Substitutions in a minibinder against a phosphohistidine phosphatase

The target is a phosphohistidine phosphatase from Halomonadaceae.

Target sequence: MSDRVMIMRHGKAKPGQPDADRELSERGCHDASRMGAWLAASLDEEWRRPLRVVASPFRRAQQTAILVAEPLGLTVETLELITPDDPVEPVIEWLLKHAAGTPWLLVSHMPLVGELTTRLVEGGRGQGMHFPTAAIASLEADVWAAGCARLSGFHTPADIS

Starting minibinder, 63 residues: MENLTKEDQEFVALVKRRLAEADANGEDLREVAARLILEHGKPANPADGKKPEWLKEIEKALR

A model of the two together, with the target as the first chain:
């Protein structure tokens, strides 16, 4: 049975300064809460029970992760490696080290979420796929390395109405 | 088909041997494979974006 990782872009954020302190908009909070409820209703028990959540230290990612984790009964851990300007390669190495036997939800930013997903699925350094805010990509792999994952689902707030 | 270096052939053989032991001991096979890749410094993120042949062999062994 393959391991699972989910990659999520934070919800819509308000403008503000400094950038790291920008908070979610009302729409962003609503969307994040809806995605959390959707995960709680749709994840199989074998993935839901051991699921762990990590988020970028940026406030919008932390807020998104907290709202998603609430209906799952989970706490949010912080991962410093997934801020907006961080490179993909250290994140893949982190997954290799930590995601065997443990399903994770990573809450991060564009362009990183798009580039990471594309690298894990296709292996190339091409332009990353687009993530709308609050979108979740679901991946499965036997080894967390470039080109070794399969995209098993991609869901946005619009998809779940 | 056989485009593995001798070093990579030896690594794949080591991993297969350790996976057989892990299976017999009830260990998590994917966790064992990941640990061996990390310990041996194998490049899981090659610059050219191509999956190395040793990695393809390990994926097969995990199926």
């Amino acid at each position: 049975m393959s391991d699972r990782v989910m990659i999520m872009r934070h919800g819509k954020a308000k403008p503000g300064q400094p950038d790291a302190d920008r908070e979610l908009s009302e729409r962003g909070c609503h969307d994040a809460s809806r995605m959390g409820a959707w995960l709680a209703a749709s994840l199989d028990e074998e993935w839901r029970r051991p699921l762990r959540v990590v988020a970028s230290p940026f406030r919008r990612a932390q807020q998104t992760a907290i709202l998603v984790a609430e209906p799952l009964g989970l706490t949010v851990e912080t991962l410093e490696l997934i801020t907006p300007d961080d490179p993909v390669e250290p994140v893949i190495e982190w997954l290799l080290k930590h995601a065997a036997g443990t399903p994770w939800l990573l809450v991060s930013h564009m362009p990183l979420v798009g580039e990471l997903t594309t690298r894990l699925v296709e292996g190339g350094r091409g332009q990353g796929m687009h993530f709308p805010t609050a979108a979740i990509a679901s991946l499965e792999a036997d080894v967390w390395a470039a080109g070794c994952a399969r995209l098993s689902g991609f869901h946005t707030p619009a998809d779940i109405s | 088909m056989e485009n593995l270096t001798k070093e990579d052939q030896e690594f794949v053989a080591l991993v297969k041997r350790r996976l057989a032991e892990a299976d017999a001991n009830g260990e998590d096979l994917r966790e064992v494979a990941a640990r061996l890749i990390l310990e041996h410094g194998k490049p899981a993120n090659p610059a050219d974006g191509k999956k190395p042949e040793w990695l393809k062999e390990i994926e097969k062994a995990l199926r």

Every structure here, and every verdict on whether a change helps, harms or preserves binding, is computed rather than measured.

After the substitution of Ala34 to Gly, the binder is predicted to hold the target more loosely than the baseline, for now the starting design. In the binder's second helix, Ala34 rests against target Leu96, which glycine hardly reaches. Losing the methyl group probably costs both hydrophobic contact and helix stability, and Ala34 stays.

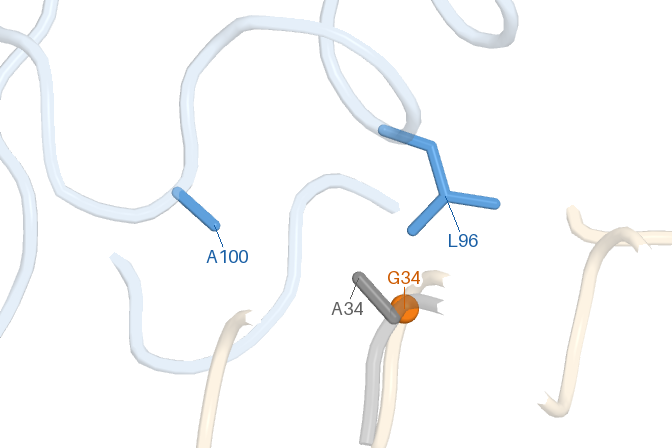
Ala34 to Gly near target Leu96 and Ala100, with the old side chain gray, the new one orange and target residues blue. Here and below, any dashes link polar atoms that lie close in one sampled model; the description keeps to bonds found in a majority of the models.

Against the baseline, Arg30 to Met with Glu31 to Pro likely loses heavily on binding. The mutant has no reliable modelled placement. Binder Arg30 had hydrogen-bonded to the backbone of target Met1 and formed a salt bridge with Asp3, while binder Glu31 lay against target Ala100. Methionine cannot replace those polar bonds, and proline disrupts helices, so either could be responsible. Neither is kept.

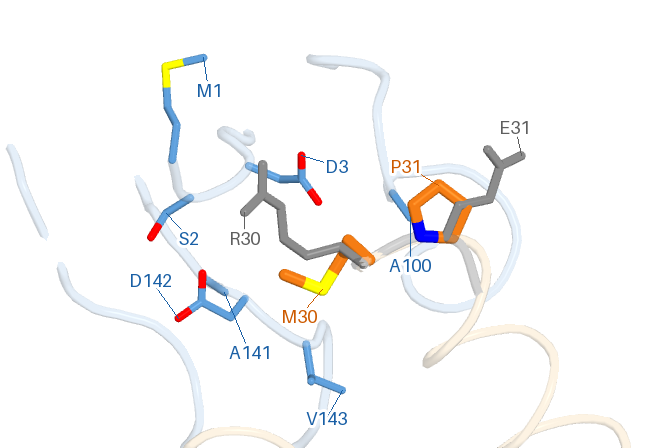
Arg30 to Met and Glu31 to Pro, overlaid on the earlier pose near target Met1, Asp3, Ala100 and Asp142.

For the Glu59 to Asp mutant, we'd expect weaker binding than the baseline's. Glu59, in the binder's third helix, lies against target Cys148. Aspartate keeps that contact and adds Val143, but puts its negative charge near target Asp142. Repulsion may outweigh the extra contact, and Glu59 stays.

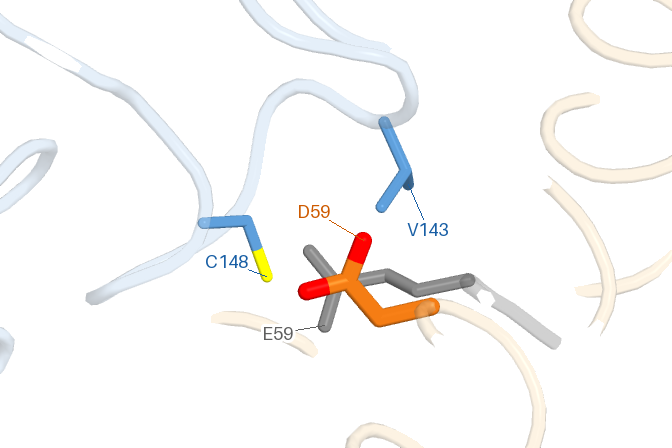
Glu59 to Asp beside target Val143 and Cys148.

With Glu31 to Lys, the modelled binder grips more tightly than the baseline. Both side chains touch target Ala100, and binder Arg30 actually loses contacts with target Met1, Ser2 and Asp3, so the contacts do not explain the gain. Positive charge may suit a region that includes the target's acidic Asp3 and Asp142. This mutant becomes the baseline.

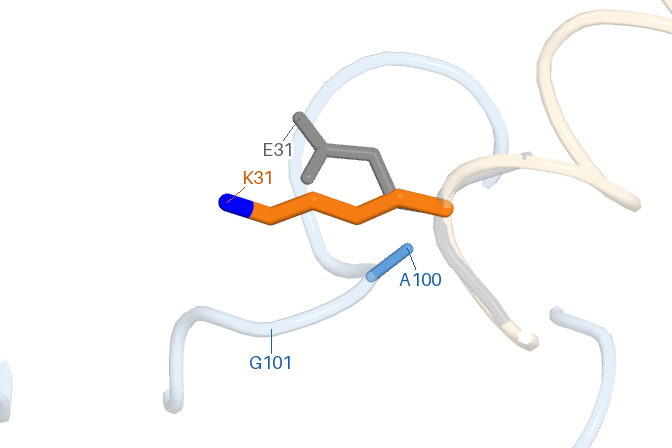
Glu31 to Lys beside target Ala100 and Gly101.

Glu2 to Pro likely ties with the baseline on binding. Neither residue, in the loop that begins the binder, makes lasting contact with the target. Small contact gains at binder Arg30 and Asn45 bring no clear benefit, and the baseline is unchanged.

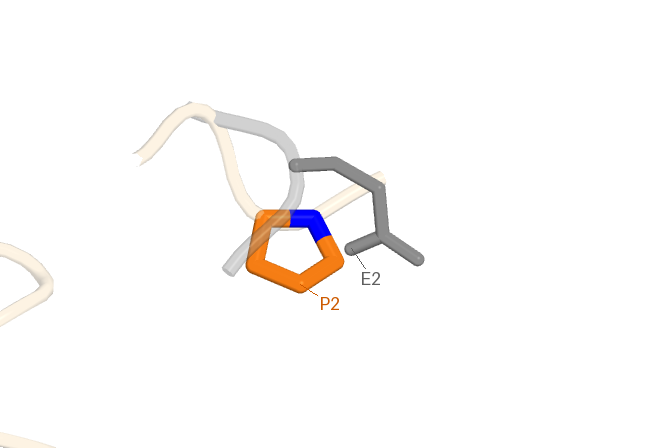
Glu2 to Pro, with no target residue near enough to draw.

For Leu38 to Val with Pro43 to Glu, we'd expect stronger binding than the baseline's. Valine keeps leucine's contacts from the second helix to target Leu96 and Lys97, while binder loop position 43 has no steady partner before or after. Binder Arg30 regains target Met1 and Ser2, but binder Ala44 loses its backbone hydrogen bond to target Ala146. Neither substitution can be credited alone, and both enter the baseline.

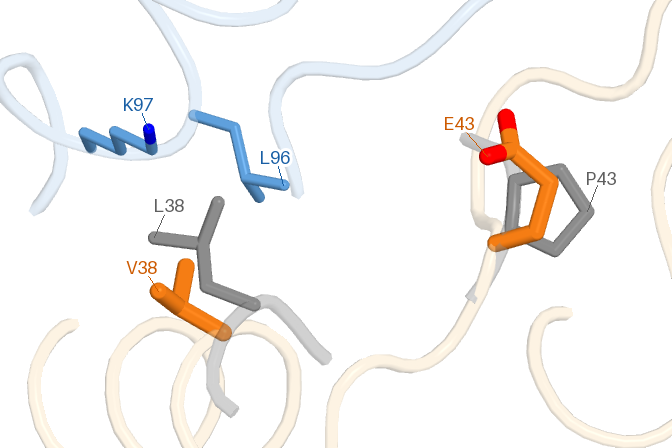
Leu38 to Val and Pro43 to Glu, with target Leu96 and Lys97.

After Gly49 to Arg, the predicted hold is far looser than the baseline's. The binder's loop glycine only grazes target Gly123, and the mutant cannot be placed with confidence. The loop may need a backbone shape that favors glycine, or may lack room for arginine. Gly49 stays.

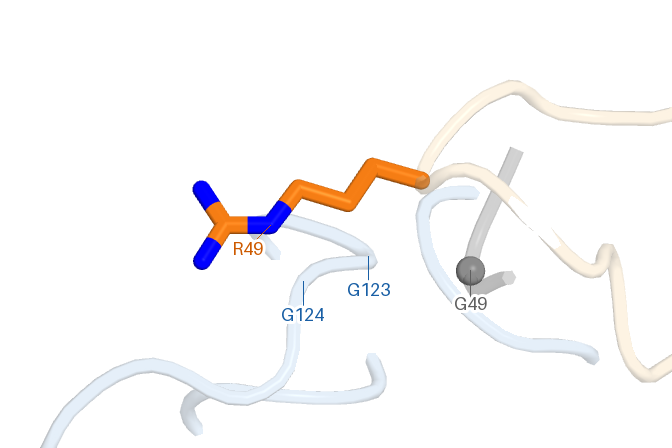
Gly49 to Arg, overlaid on the earlier pose near target Gly123 and Gly124.

Against the baseline, Leu62 to Met likely loses by a wide margin. Both residues, at the end of the binder's third helix, touch target Asp142. Meanwhile, binder Arg30 gives up the baseline's salt bridge with Asp142 for one with target Asp3. That switch may matter, though the contacts hardly account for so large a drop. Leu62 is retained.

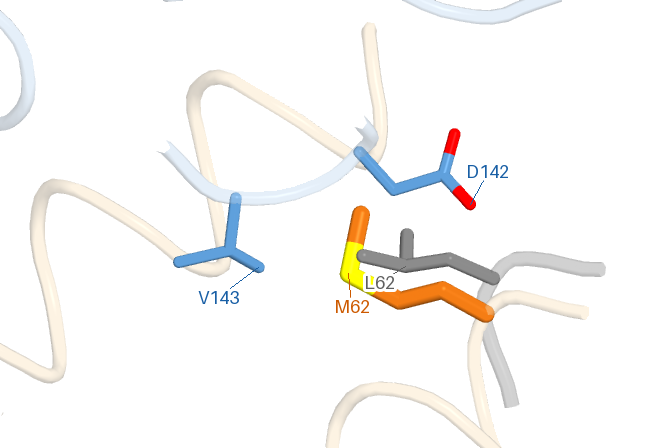
Leu62 to Met beside target Asp142 and Val143.

For the Asp28 to Tyr mutant, we'd expect much weaker binding than the baseline's. Asp28 sits in the loop before the binder's second helix and just brushes target Gly101. With tyrosine, no dependable complex emerges. Aspartate often stabilizes the start of a helix, so the cause could lie in the binder's fold as well as in the ring's bulk. Asp28 stays.

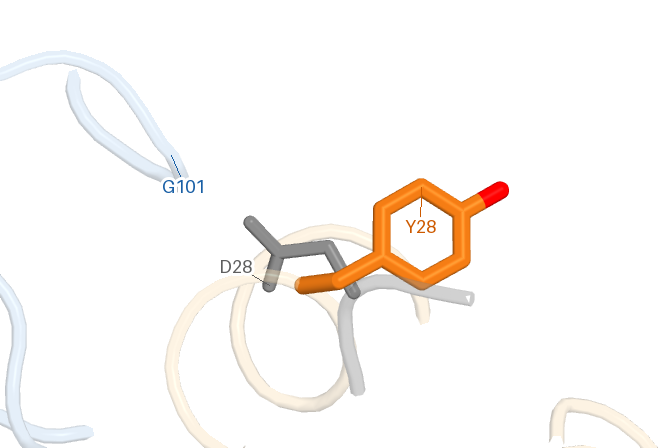
Asp28 to Tyr, overlaid on the earlier pose near target Gly101.

After Ala44 to Asp and Ala47 to Gly, the binder is predicted to hold on far more loosely than the baseline. In the binder's long loop, Ala44 had lightly touched target Ala145, and the backbone of Ala47 had hydrogen-bonded to target Arg125. The mutant's position is uncertain. A charge beside a nonpolar surface or a floppier loop could each be to blame, and both substitutions are dropped.

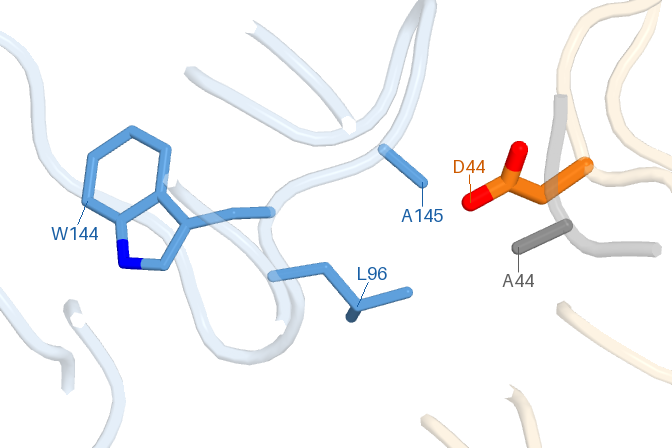
Ala44 to Asp near target Leu96, Trp144 and Ala145.

Ala34 to Leu with Glu59 to Pro likely loses badly to the baseline on binding. Binder Ala34 now only skims target Leu96 and Ala100, and binder Glu59 meets target Cys148, but the mutant yields no trustworthy arrangement. Leucine may crowd the interface, or proline may distort the third helix. Neither is carried forward.

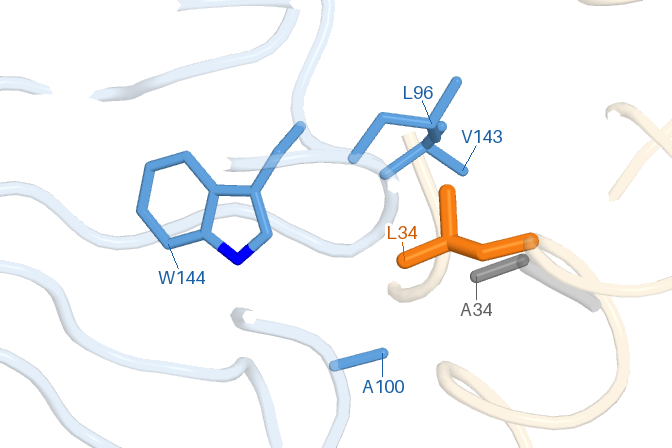
Ala34 to Leu, overlaid on the earlier pose near target Leu96, Ala100, Val143 and Trp144.

For Leu62 to Gln, we'd expect binding far below the baseline's. The binder's leucine had leaned on target Asp142, and with glutamine the model finds no convincing placement. Since nonpolar methionine also fares poorly, leucine's branched shape may matter as well as its hydrophobicity. Leu62 stays.

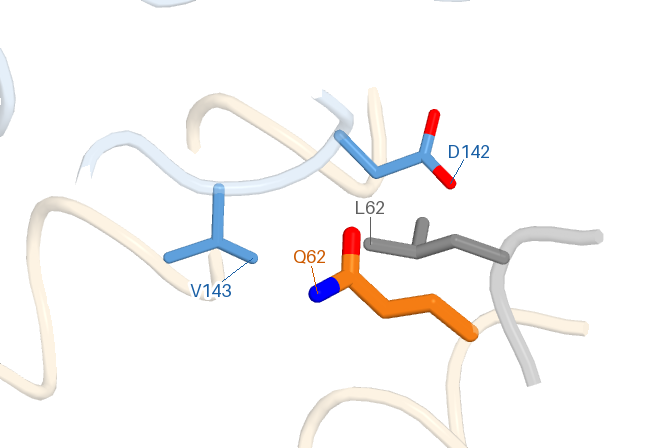
Leu62 to Gln near target Asp142 and Val143.

With Leu4 to Phe and Ala34 to Arg, the predicted grip is much looser than the baseline's, and the mutant has no well-defined position. Binder Leu4, in the opening loop, has no regular target contact, whereas binder Ala34 faces target Leu96 and Ala100. Crowding by arginine is plausible, but phenylalanine could also disturb the binder's fold. Both are discarded.

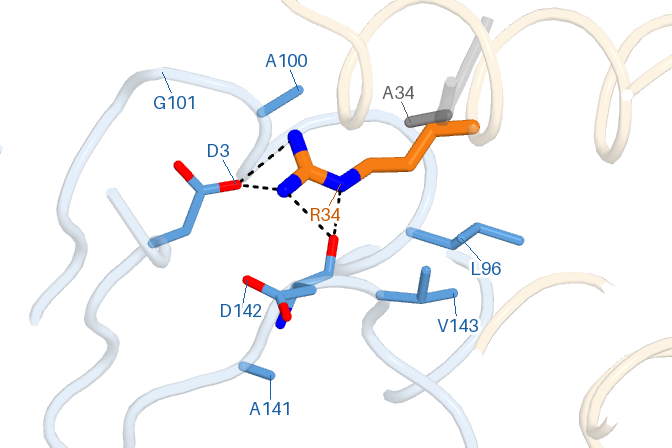
Ala34 to Arg among target residues including Leu96, Ala100, Asp142 and Val143.

Against the baseline, Arg30 to Phe with Leu55 to Ala likely suffers a large loss in binding. Phenylalanine cannot supply binder Arg30's salt bridge to target Asp142 or its hydrogen bond to Met1. Alanine removes most of the third-helix side chain that covered target Val143 and Cys148. Either loss could explain why the mutant cannot be reliably positioned, and the baseline stands.

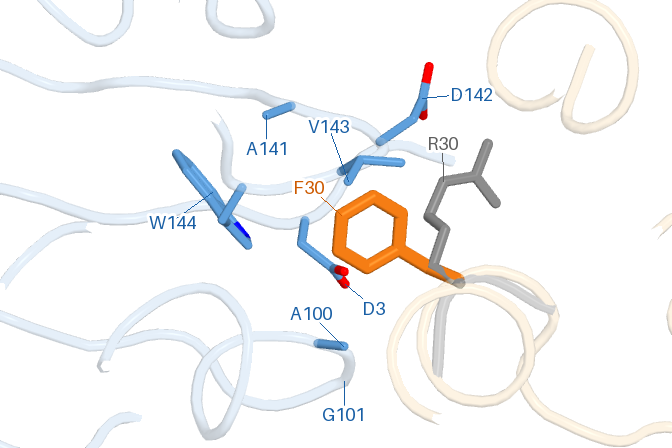
Arg30 to Phe, overlaid on the earlier pose near target Asp3, Ala100 and Asp142.

For the Ala44 to Val mutant, we'd expect stronger binding than the baseline's. Where the binder's alanine only grazed target Ala145, valine settles against both Ala145 and Leu96, and its backbone again hydrogen-bonds to that of target Ala146. Binder Asn45 shifts from those two alanines toward target Glu89. Valine probably fills a nonpolar gap and steadies the loop, and it joins the baseline.

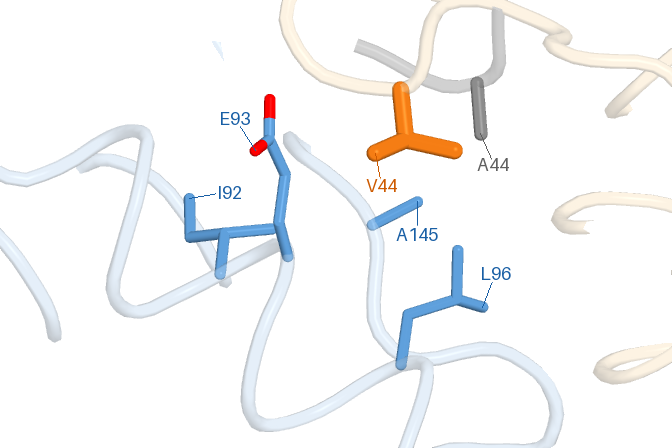
Ala44 to Val beside target Ile92, Glu93, Leu96 and Ala145.

After Ala47 to Glu, the modelled binder holds on more tightly than the baseline. This binder loop position has only slight contact with target Arg125 before and after, though binder Asn45 gains a hydrogen bond to the backbone of target Glu89. Attraction between glutamate and arginine may help, but no salt bridge appears. Glu47 is carried forward.

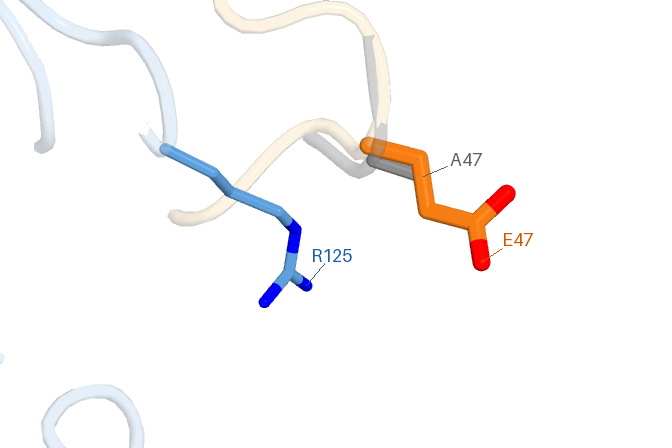
Ala47 to Glu near target Arg125.

Against the baseline, Pro46 to Leu likely loses on binding. Leucine makes fuller contact with target Ala146 than the binder's proline did, and binder Arg63 gains a salt bridge to target Asp142. Those gains do not explain the result; proline's stiffening of the loop may be worth more. Pro46 stays.

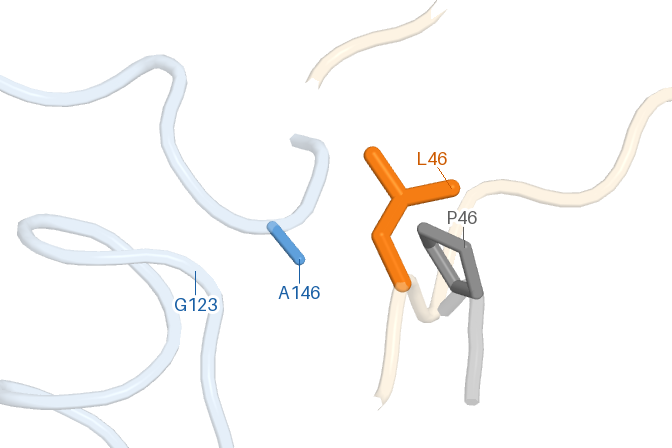
Pro46 to Leu near target Gly123 and Ala146.

For Asn45 to Asp with Glu59 to Arg, we'd expect far weaker binding than the baseline's. Binder Asp45 forms salt bridges with target Arg119 and Arg125, but loses asparagine's hydrogen bond to target Glu89 and sits near its like charge. Binder Arg59 still touches target Cys148 and pairs with Asp142, while binder Arg30 loses its own bridge to Asp142. The new pairs may cost more than they return, though the two substitutions cannot be separated. Neither is kept.

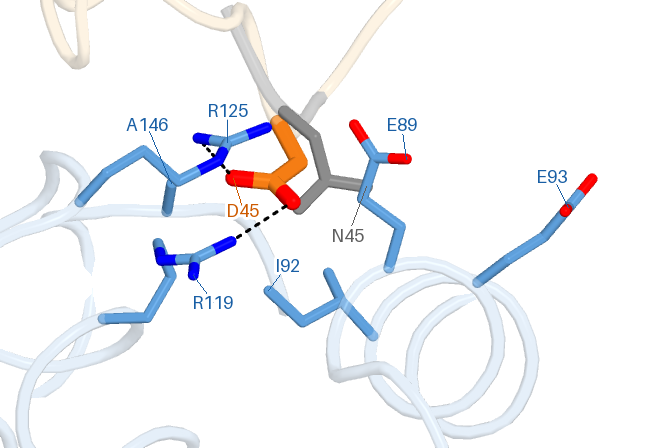
Asn45 to Asp among target Glu89, Ile92, Arg119 and Arg125.

The best design carries Glu31 to Lys, Leu38 to Val, Pro43 to Glu, Ala44 to Val and Ala47 to Glu. It is predicted to bind far better than the starting design, with a confidently modelled interface.

Final sequence: MENLTKEDQEFVALVKRRLAEADANGEDLRKVAARLIVEHGKEVNPEDGKKPEWLKEIEKALR

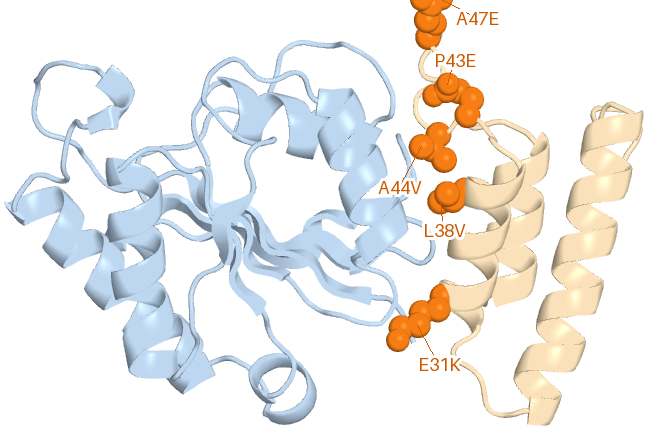
The final complex, with the target pale blue, the binder pale orange and side chains that differ from the start as orange spheres.

The predictions favor compact nonpolar side chains around target Leu96, supplied by binder Ile37, Val38 and Val44, with alanine at 34. They favor Leu55 against target Val143 and Cys148, and Leu62 against Asp142. The polar anchors in the model are binder Arg30, bonded to target Asp142 and the Met1 backbone, and hydrogen bonds from binder Asn45, Val44 and Lys51 to the backbones of target Glu89, Ala146 and Gly147, respectively. Lysine is preferred at binder position 31, near target Ala100, and glutamate at 47, near target Arg125.

The predictions disfavor glycine at binder position 34, aspartate at 59, methionine or glutamine at 62, and bulky replacements for Asp28, Pro46 or Gly49. Paired substitutions suggest, less firmly, avoiding large side chains at 34, aspartate at 44 or 45, prolines within helices, and the loss of Arg30. Extra contacts alone do not ensure better predicted binding, and both mutants seen to break Arg30's salt bridge with target Asp142 fare much worse despite new bonds elsewhere.